# Binding a helical face and its neighboring loops on a Bradyrhizobium SGNH hydrolase

This site asks a binder to do two different jobs at once. One part is a helical surface where greasy and aromatic side chains sit among charged ones, so a binder needs nonpolar bulk with well-placed charge beside it. The other part is a set of loops with exposed backbone and polar groups, where small differences in side-chain size and hydrogen bonding could matter.

The target is an SGNH hydrolase-type esterase domain from Bradyrhizobium, a member of a large family of ester-cutting enzymes. The binder is an 80-residue minibinder made of three helices. Structures and outcomes here are all computed: each verdict sums up how a structure prediction model sees the interface, and none was measured in a lab.

Target sequence: MAFGASFSELQRMRARFGEVTRHQFQDHQDVRKTIIRSSLDGLDRPIVVLGDSLIEMADFPKALCGKPVVSGGIGGATTSDFLRVGPEILASSKPAAVVVALGANDGNDPLQKQRTSDLLREIGKLSPVVITMSTKREEFNRSDLGKDGVHLTRSASAAFVSRITAPVERGLGGCD

Starting binder sequence: SMFGMALLSLLTNFLDRIFDEVETGSASPRDIIRRLRRGIRFAERQLRDNGYRMTKQQRRTLRGLIQIAKDLLAWVEARA

Computed backbone of the complex, before any changes:
């Protein structure tokens, strides 16, 4: 009966995996949350884009439909992370619209659809317009990635960002 | 650094998926071995070629992920 000992080794490896990454991602999320909340301070009816590293690394226009655009990207963040941190970021803001761009880090979570639905419901309590987009790898080709194989090319990132325009405009009932 | 965070997120998601598939038996050992070898080579290239774009802590984390991937590869190979 070697199965139990072998499975124990696997579980220990996974625990080490969790430890190796734990402080790096948690600290980054805390820093980003503070920065994003600061960016929202004093803004009137902003458009807020919540998401992972694709959003954090992207360049957004300063305004859309005459409303300031704020990047709320947090590298490494999952849909589950944003269930906690999304409402915290938006707590003292009155956004005109929120875009939720997640999925890249969700893995094969069997509850991913439910978590997304729950997140959109919670964000909907805080914003009259809520839009979702997928950042899953299936959305991109290898040609969309730079030489480093990690980040989107400038043109691919710009194309991805431009996808928020029409849904936001529709959600707002036009720009006026 | 934003590059370091993006790379670590990518590799963390990759390993998390591999662990799930190994634990559930949802992918063949041959497929797992192939993907781990590719992932390790990719991660080592990133450390070599783009390590300067990362903080000291991020490089330490990347080296830890590489070692875990190698340990998992050896574990799967021994049972393939």
């Amino acid at each position: 009966m070697a199965f139990g000992a072998s499975f124990s080794e696997l579980q220990r490896m996974r625990a080490r995996f969790g430890e190796v990454t734990r402080h790096q991602f948690q600290d980054h999320q805390d820093v980003r949350k503070t920065i994003i909340r600061s960016s929202l301070d004093g803004l009137d009816r902003p458009i807020v884009v919540l998401g992972d590293s694709l959003i954090e690394m992207a360049d957004f226009p300063k305004a859309l439909c005459g409303k300031p655009v704020v990047s709320g990207g947090i590298g490494g963040a999952t849909t589950s992370d944003f269930l906690r941190v999304g409402p915290e970021i938006l707590a003292s803001s009155k956004p005109a619209a929120v875009v939720v761009a997640l999925g890249a880090n969700d893995g094969n979570d069997p509850l991913q659809k439910q978590r997304t639905s729950d997140l959109l419901r919670e964000i909907g309590k805080l914003s009259p317009v809520v839009i979702t987009m997928s950042t899953k790898r299936e959305e991109f080709n290898r040609s969309d990635l730079g030489k480093d194989g990690v980040h989107l090319t400038r043109s691919a990132s710009a194309a991805f960002v431009s996808r928020i325009t029409a849904p936001v405009e529709r959600g707002l009932g036009g720009c006026d | 650094s934003m590059f370091g965070m993006a790379l670590l997120s990518l590799l963390t998601n990759f390993l998390d998926r591999i662990f799930d598939e190994v634990e559930t038996g949802s992918a063949s050992p041959r497929d797992i071995i192939r993907r781990l070898r590719r992932g390790i080579r990719f991660a080592e290239r990133q450390l070599r070629d783009n390590g300067y774009r990362m903080t000291k802590q991020q490089r330490r984390t990347l080296r830890g992920l590489i070692q875990i991937a190698k340990d998992l590869l050896a574990w799967v190979e021994a049972r393939a």

On the target, L10, M13, F17, V20 and F25 supply much of the nonpolar surface, with E9, R14 and R16 adding charge. G76, A104, N105, D148, V150 and H151 belong to the loops. The binder's helix 1 spans both regions, while helix 3 lies along the target's helices. The starting design is the first parent sequence.

## Trial 1: N13K, D20R, D71S

Binder N13, on helix 1, hydrogen-bonded to the backbone of target A104 and G107 and sat against N105. D20 and D71 formed salt bridges with target R14 and R16. Together, the three changes were predicted to be deleterious, so the parent sequence stayed. K13 kept the A104 bond but lost the one to G107, R20 was left with only marginal contact with R14, and S71 touched M13 instead. Placing R20 near R14 probably swapped attraction for repulsion, though the trial doesn't isolate that change.

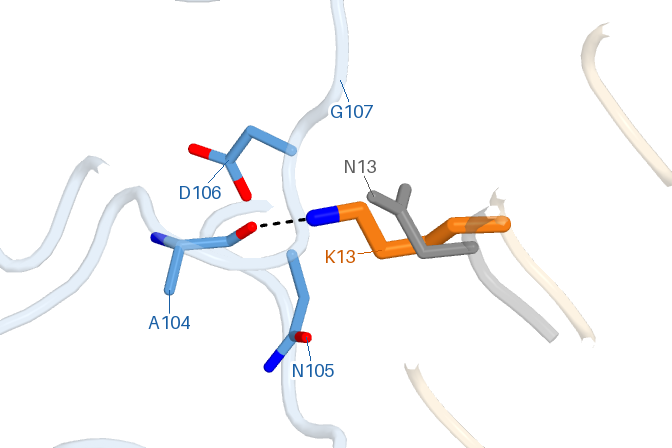
Close-up of N13K near target residues A104, N105, D106 and G107, with the old side chain in gray, the new one in orange and the target in blue. Here and below, any dashes link polar atoms that lie close in one sampled model; only those that persist from model to model count as bonds in the text.

## Trial 2: E21M, R53F, L72S

E21 made only slight contact with target N108. R53, on helix 2, formed a salt bridge with D148, and L72, on helix 3, rested against M13. This set was predicted to be strongly deleterious and was dropped. Neither M21 nor F53 held a lasting contact, and S72 kept only a trace of the one with M13. A likely contributor is the loss of nonpolar surface at position 72, since serine is small and polar.

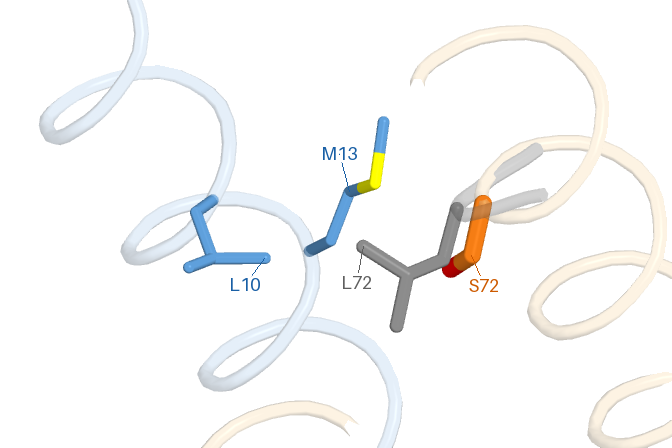
Close-up of L72S near target residues L10 and M13.

## Trial 3: A6L, L7R, S9N

All three positions are on helix 1. A6 lightly touched S53, M57 and V150, L7 sat against V150, and S9 hydrogen-bonded to the backbone of G76. The prediction was deleterious, and the parent sequence was kept. L6 gained contact with S53 and H151, and N9 bonded to N105 instead of the G76 backbone. R7 nearly lost V150, while neighboring F3 let go of both D148 and V150. A charged arginine is probably a poor replacement for leucine beside V150.

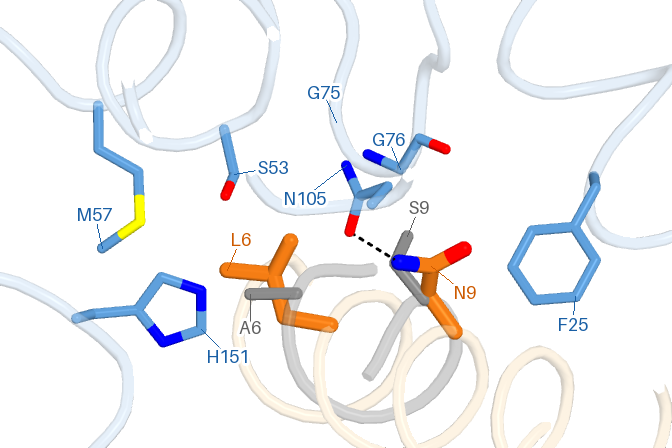
Close-up of S9N and A6L near target residues F25, S53, M57, G75, G76, N105 and H151.

## Trial 4: F3I, F42L, I68V

F3 lay against D148 and V150. F42, on helix 2, lightly touched D148, G149 and V150, and I68, on helix 3, contacted R16, F17 and V20. The combination was predicted to be deleterious and was not carried forward. I3 kept only a faint contact with H151, L42 had no stable partner, and V68 held on to F17 alone. Losing two aromatic rings beside the loop may have cost contact there, but the three changes can't be separated.

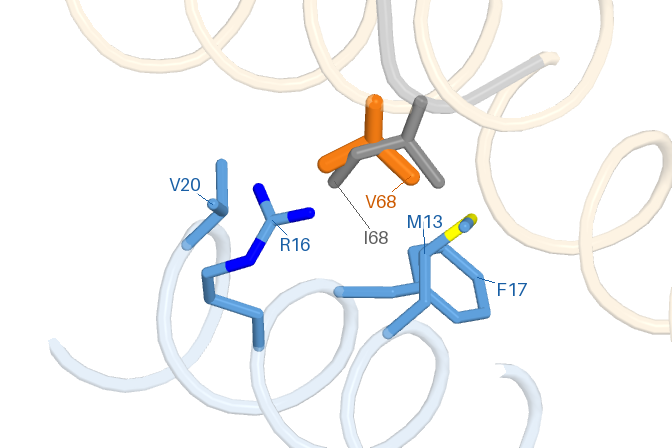
Close-up of I68V near target residues M13, R16, F17 and V20.

## Trial 5: L8Y, R79Y

L8 nestled against target Q24 and F25. R79, near the end of helix 3, hydrogen-bonded to S6 and formed a salt bridge with E9. The pair was predicted to be strongly deleterious, leaving the parent sequence in place. Y8 actually gained contacts, including a hydrogen bond to the backbone of T21. Y79 still touched S6 but could not replace the salt bridge, because tyrosine lacks arginine's positive charge. S9 also lost its bond to the G76 backbone.

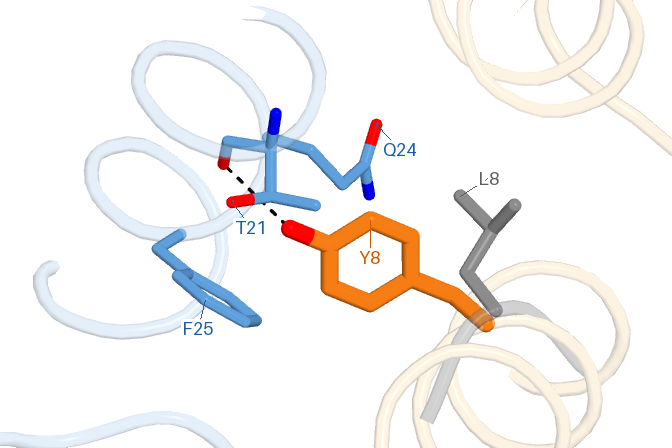
Close-up of L8Y near target residues T21, Q24 and F25, with the old binder laid onto the new pose.

## Trial 6: L15P, F42Y

L15 sat against F17 from the middle of helix 1, and F42 grazed D148, G149 and V150. These changes were predicted to be strongly deleterious, and the parent sequence remained. The whole binder shifted in the model. Y42 gained contact with D148, but P15 almost lost F17, and M2 and F3 dropped several of their partners. Proline disrupts helices, which is the likeliest reason for the upset.

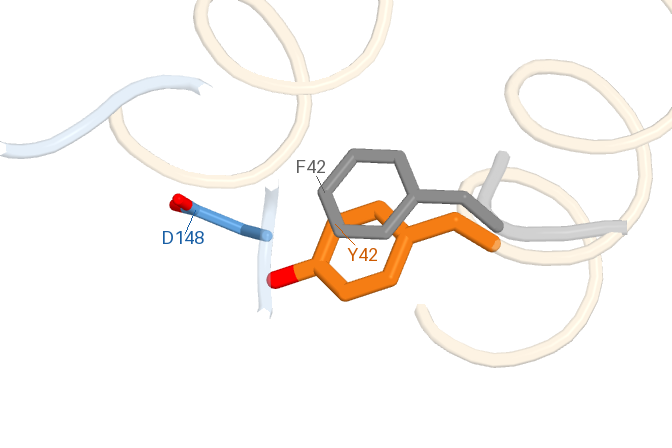
Close-up of F42Y near target residue D148, with the old binder laid onto the new pose.

## Trial 7: M2Q, W75Y

M2 covered E56 and M57. W75, on helix 3, contacted S6, E9, L10 and M13 and hydrogen-bonded to the backbone of S6. The pair was predicted to be neutral, so the parent sequence did not change. Q2 kept M57 but lost E56. Y75 kept all of the tryptophan's contacts and added a hydrogen bond to the S6 side chain. Both residues are aromatic, which probably explains why the swap was tolerated.

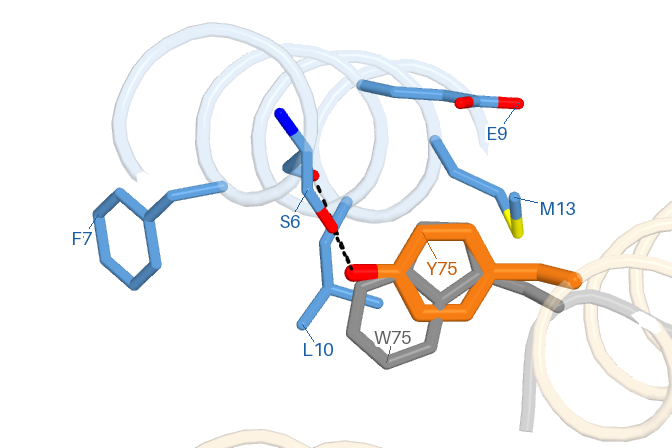
Close-up of W75Y near target residues S6, F7, E9, L10 and M13.

## Trial 8: L7M, Q57E

L7 rested on V150, and Q57, at the start of helix 3, made slight contact with Q24. The prediction came back deleterious, and neither change was kept. M7 still reached V150 and E57 still brushed Q24. The only listed loss was F3's contact with V150, which is thin evidence, so the contacts don't really explain the result.

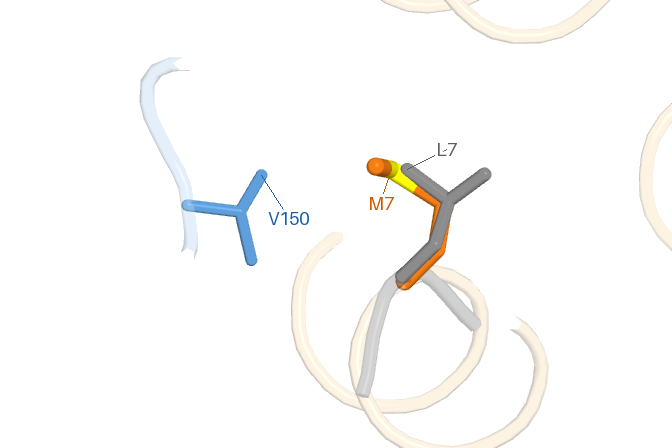
Close-up of L7M near target residue V150.

## Trial 9: T12K, R17E, F19Y

T12 sat between F17 and F25. R17 made slight contact with G107 and N108, and F19 was surrounded by L10, M13, R14 and F17. This set was predicted to be strongly beneficial and became the new parent sequence. K12 and Y19 kept the same partners as the residues they replaced, E17 had no stable contact, and S9 gained F25. Such small differences don't account for a large gain, and the trial can't say which change produced it.

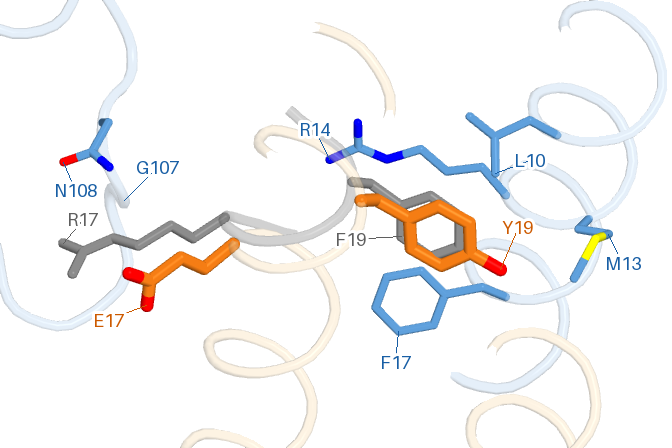
Close-up of F19Y and R17E near target residues L10, M13, R14, F17, G107 and N108.

## Trial 10: L7I, V22I, E23D

In the new parent sequence, L7 contacted V150, V22 contacted L10, and E23 touched L10 while forming a salt bridge with R14. The three changes were predicted to be strongly deleterious and were rejected. I7 lost its hold on the target, and F3 lost D148 and V150. I22 kept L10. D23 kept the salt bridge but not L10, perhaps because aspartate is shorter than glutamate.

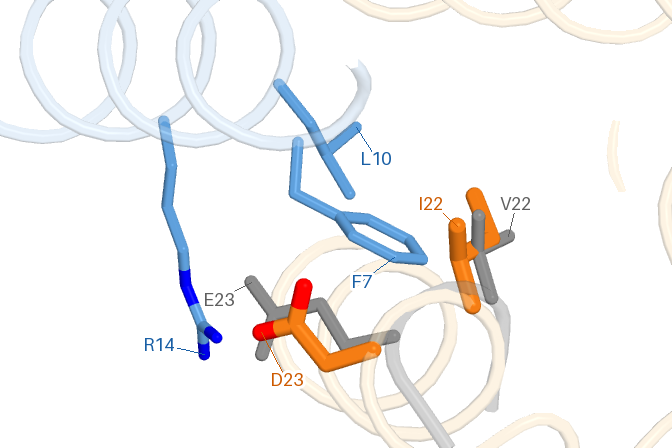
Close-up of E23D and V22I near target residues F7, L10 and R14.

## Trial 11: Y19F, W75Y

Y19 sat among L10, M13, R14 and F17, while W75 contacted S6, L10 and M13. The outcome was predicted to be neutral, so the parent sequence kept Y19 and W75. F19 held the same four partners, and Y75 added E9 and a hydrogen bond to the S6 backbone. Again, one aromatic residue seems able to stand in for another at these positions.

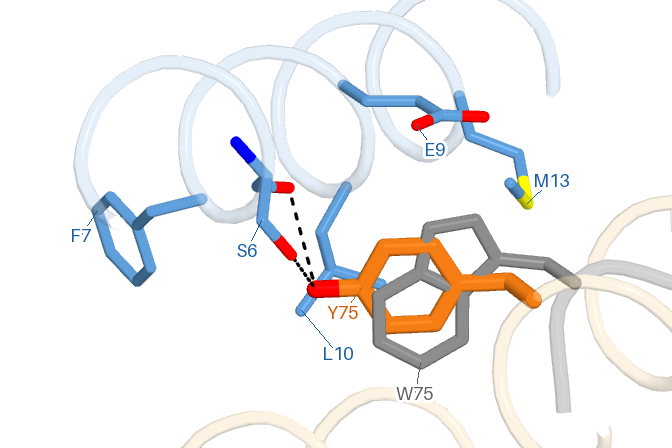
Close-up of W75Y near target residues S6, F7, E9, L10 and M13.

## Trial 12: E23R, Q58M, L65K

E23 touched L10 and formed its salt bridge with R14. Q58 lightly contacted Q24, and L65, on helix 3, sat against F17 and T21. The set was predicted to be strongly deleterious and went no further. R23 lost the salt bridge, M58 changed little, and K65 kept only weak contact with F17, V20 and T21. A charged lysine probably suits this largely nonpolar patch less well than leucine, though R23 may share the blame.

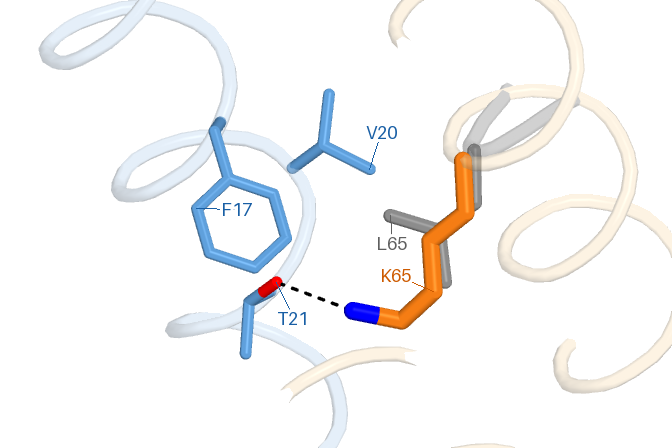
Close-up of L65K near target residues F17, V20 and T21.

## Trial 13: F3M, I68V

F3 contacted D148, V150 and H151, and I68 touched R16, F17 and V20. The pair was predicted to be beneficial and was carried forward as the parent sequence. M3 let go of D148 and V150, but its backbone now hydrogen-bonded to H151. V68 kept F17 and V20. Elsewhere, Q57 gained a hydrogen bond to D27, while Q46 and R53 lost their contacts with D148. With gains and losses this mixed, the contacts don't explain the improvement.

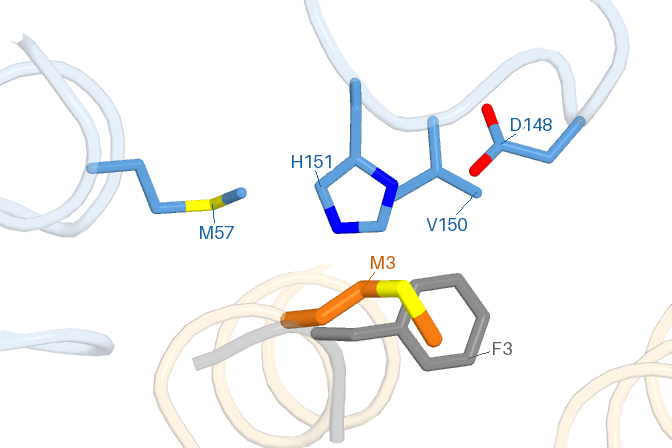
Close-up of F3M near target residues M57, D148, V150 and H151.

## Trial 14: L8I, S9N, K12A

L8 contacted Q24 and F25. S9 touched F25 and hydrogen-bonded to the G76 backbone, and K12 lay against F17, T21 and F25. These changes were predicted to be strongly deleterious, and the parent sequence stood. The model could not place this variant reliably on the target, so there are no new contacts to interpret and no way to assign the loss to one change.

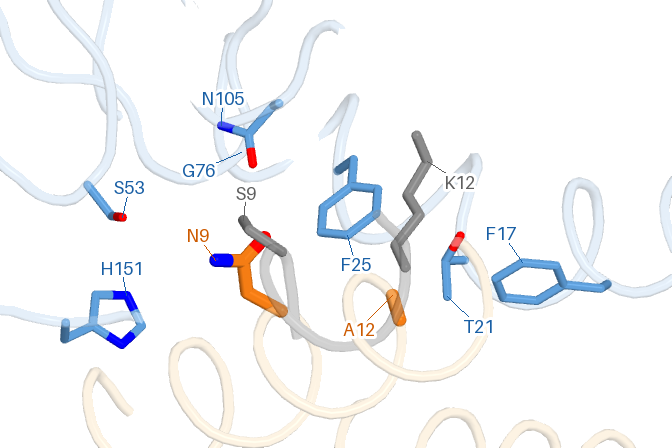
Close-up of S9N and K12A near target residues F17, T21, F25, S53, G76, N105 and H151.

## Trial 15: A6T, Y19S, R79K

A6 made light contact with S53, M57, V150 and H151. Y19 sat among L10, M13, R14 and F17 and hydrogen-bonded to the M13 backbone, while R79 bonded to S6 and E9. The result was predicted to be strongly deleterious, and all three changes were dropped. T6 gained hydrogen bonds to S53 and H151, and K79 kept S6 but lost the salt bridge with E9. S19 kept only R14, probably because serine is too small to replace an aromatic ring.

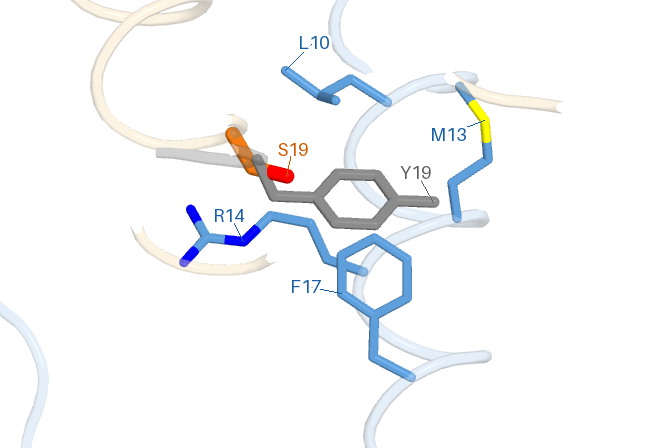
Close-up of Y19S near target residues L10, M13, R14 and F17.

## Trial 16: L7Y, N13K

L7 had only a light contact with V150, while N13 touched N105 and hydrogen-bonded to it. The pair was predicted to be deleterious, so the parent sequence was retained. Y7 hydrogen-bonded to D148 and also reached V150 and H151. K13 exchanged the N105 bond for one to the A104 backbone. Position 7 gained contacts in a worse design, and the contacts don't explain why.

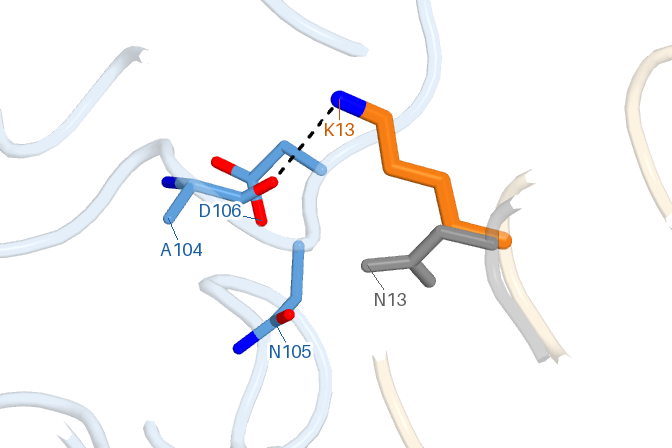
Close-up of N13K near target residues A104, N105 and D106.

## Trial 17: Y19F, W75Y

This pair was now tested on the parent sequence carrying M3 and V68. Y19 still had its four neighbors and its bond to the M13 backbone, and W75 contacted S6, E9, L10 and M13, with a hydrogen bond to E9. The changes were predicted to be neutral and were not adopted. F19 kept the four neighbors without the backbone bond, and Y75 bonded to S6 instead of E9. The shared aromatic character again offers a plausible reason.

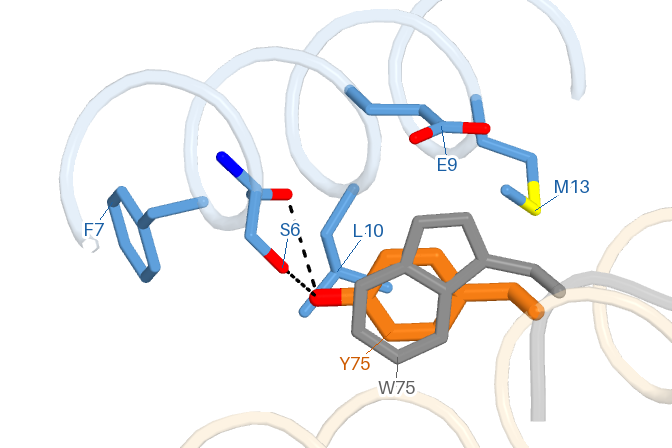
Close-up of W75Y near target residues S6, F7, E9, L10 and M13.

## The best design

The best design overall was the one from trial 13. It differs from the start by F3M, T12K, R17E, F19Y and I68V, and its interface is predicted to be far better than the starting one.

Final binder sequence: SMMGMALLSLLKNFLDEIYDEVETGSASPRDIIRRLRRGIRFAERQLRDNGYRMTKQQRRTLRGLIQVAKDLLAWVEARA

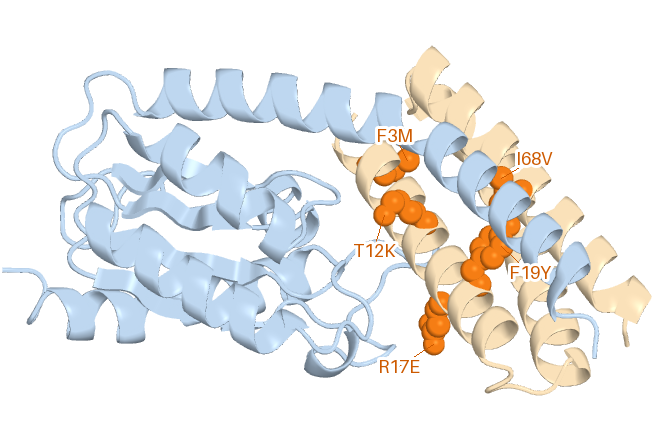
The whole final complex, with the target in pale blue, the binder in pale orange and the side chains that differ from the start as orange spheres.

## What this target wants from a binder

The predictions favor a nonpolar helix 1 and helix 3 against the target's helical face. L8, L15, L65 and L72 cover Q24, F25, F17, V20, T21 and M13, and every replacement tried there fell in a losing set. Polar, charged or helix-breaking residues look like poor choices, although L8I suggests that even a nonpolar swap can be risky. Position 68 accepted valine in the best design.

Positions 19 and 75 call for aromatic rings. Phenylalanine and tyrosine look interchangeable at 19, as do tryptophan and tyrosine at 75, while serine at 19 came with a large predicted loss.

Charge matters around target R14 and E9. The predictions favor keeping D20 and E23 near R14 and R79 near E9, because every set that altered them did worse. Other changes were present each time, so the cost of each remains uncertain.

Near the loops, S9 and N13 are best left alone: S9N and N13K each appeared in two losing sets. L7 also looks sensitive, since arginine, methionine, isoleucine and tyrosine all came with losses. Methionine at position 3 was part of a gain, whereas isoleucine there was part of a loss. K12 and E17 arrived with the largest gain, but their separate effects are unknown. New contacts alone are a poor guide here, as several losing designs gained some.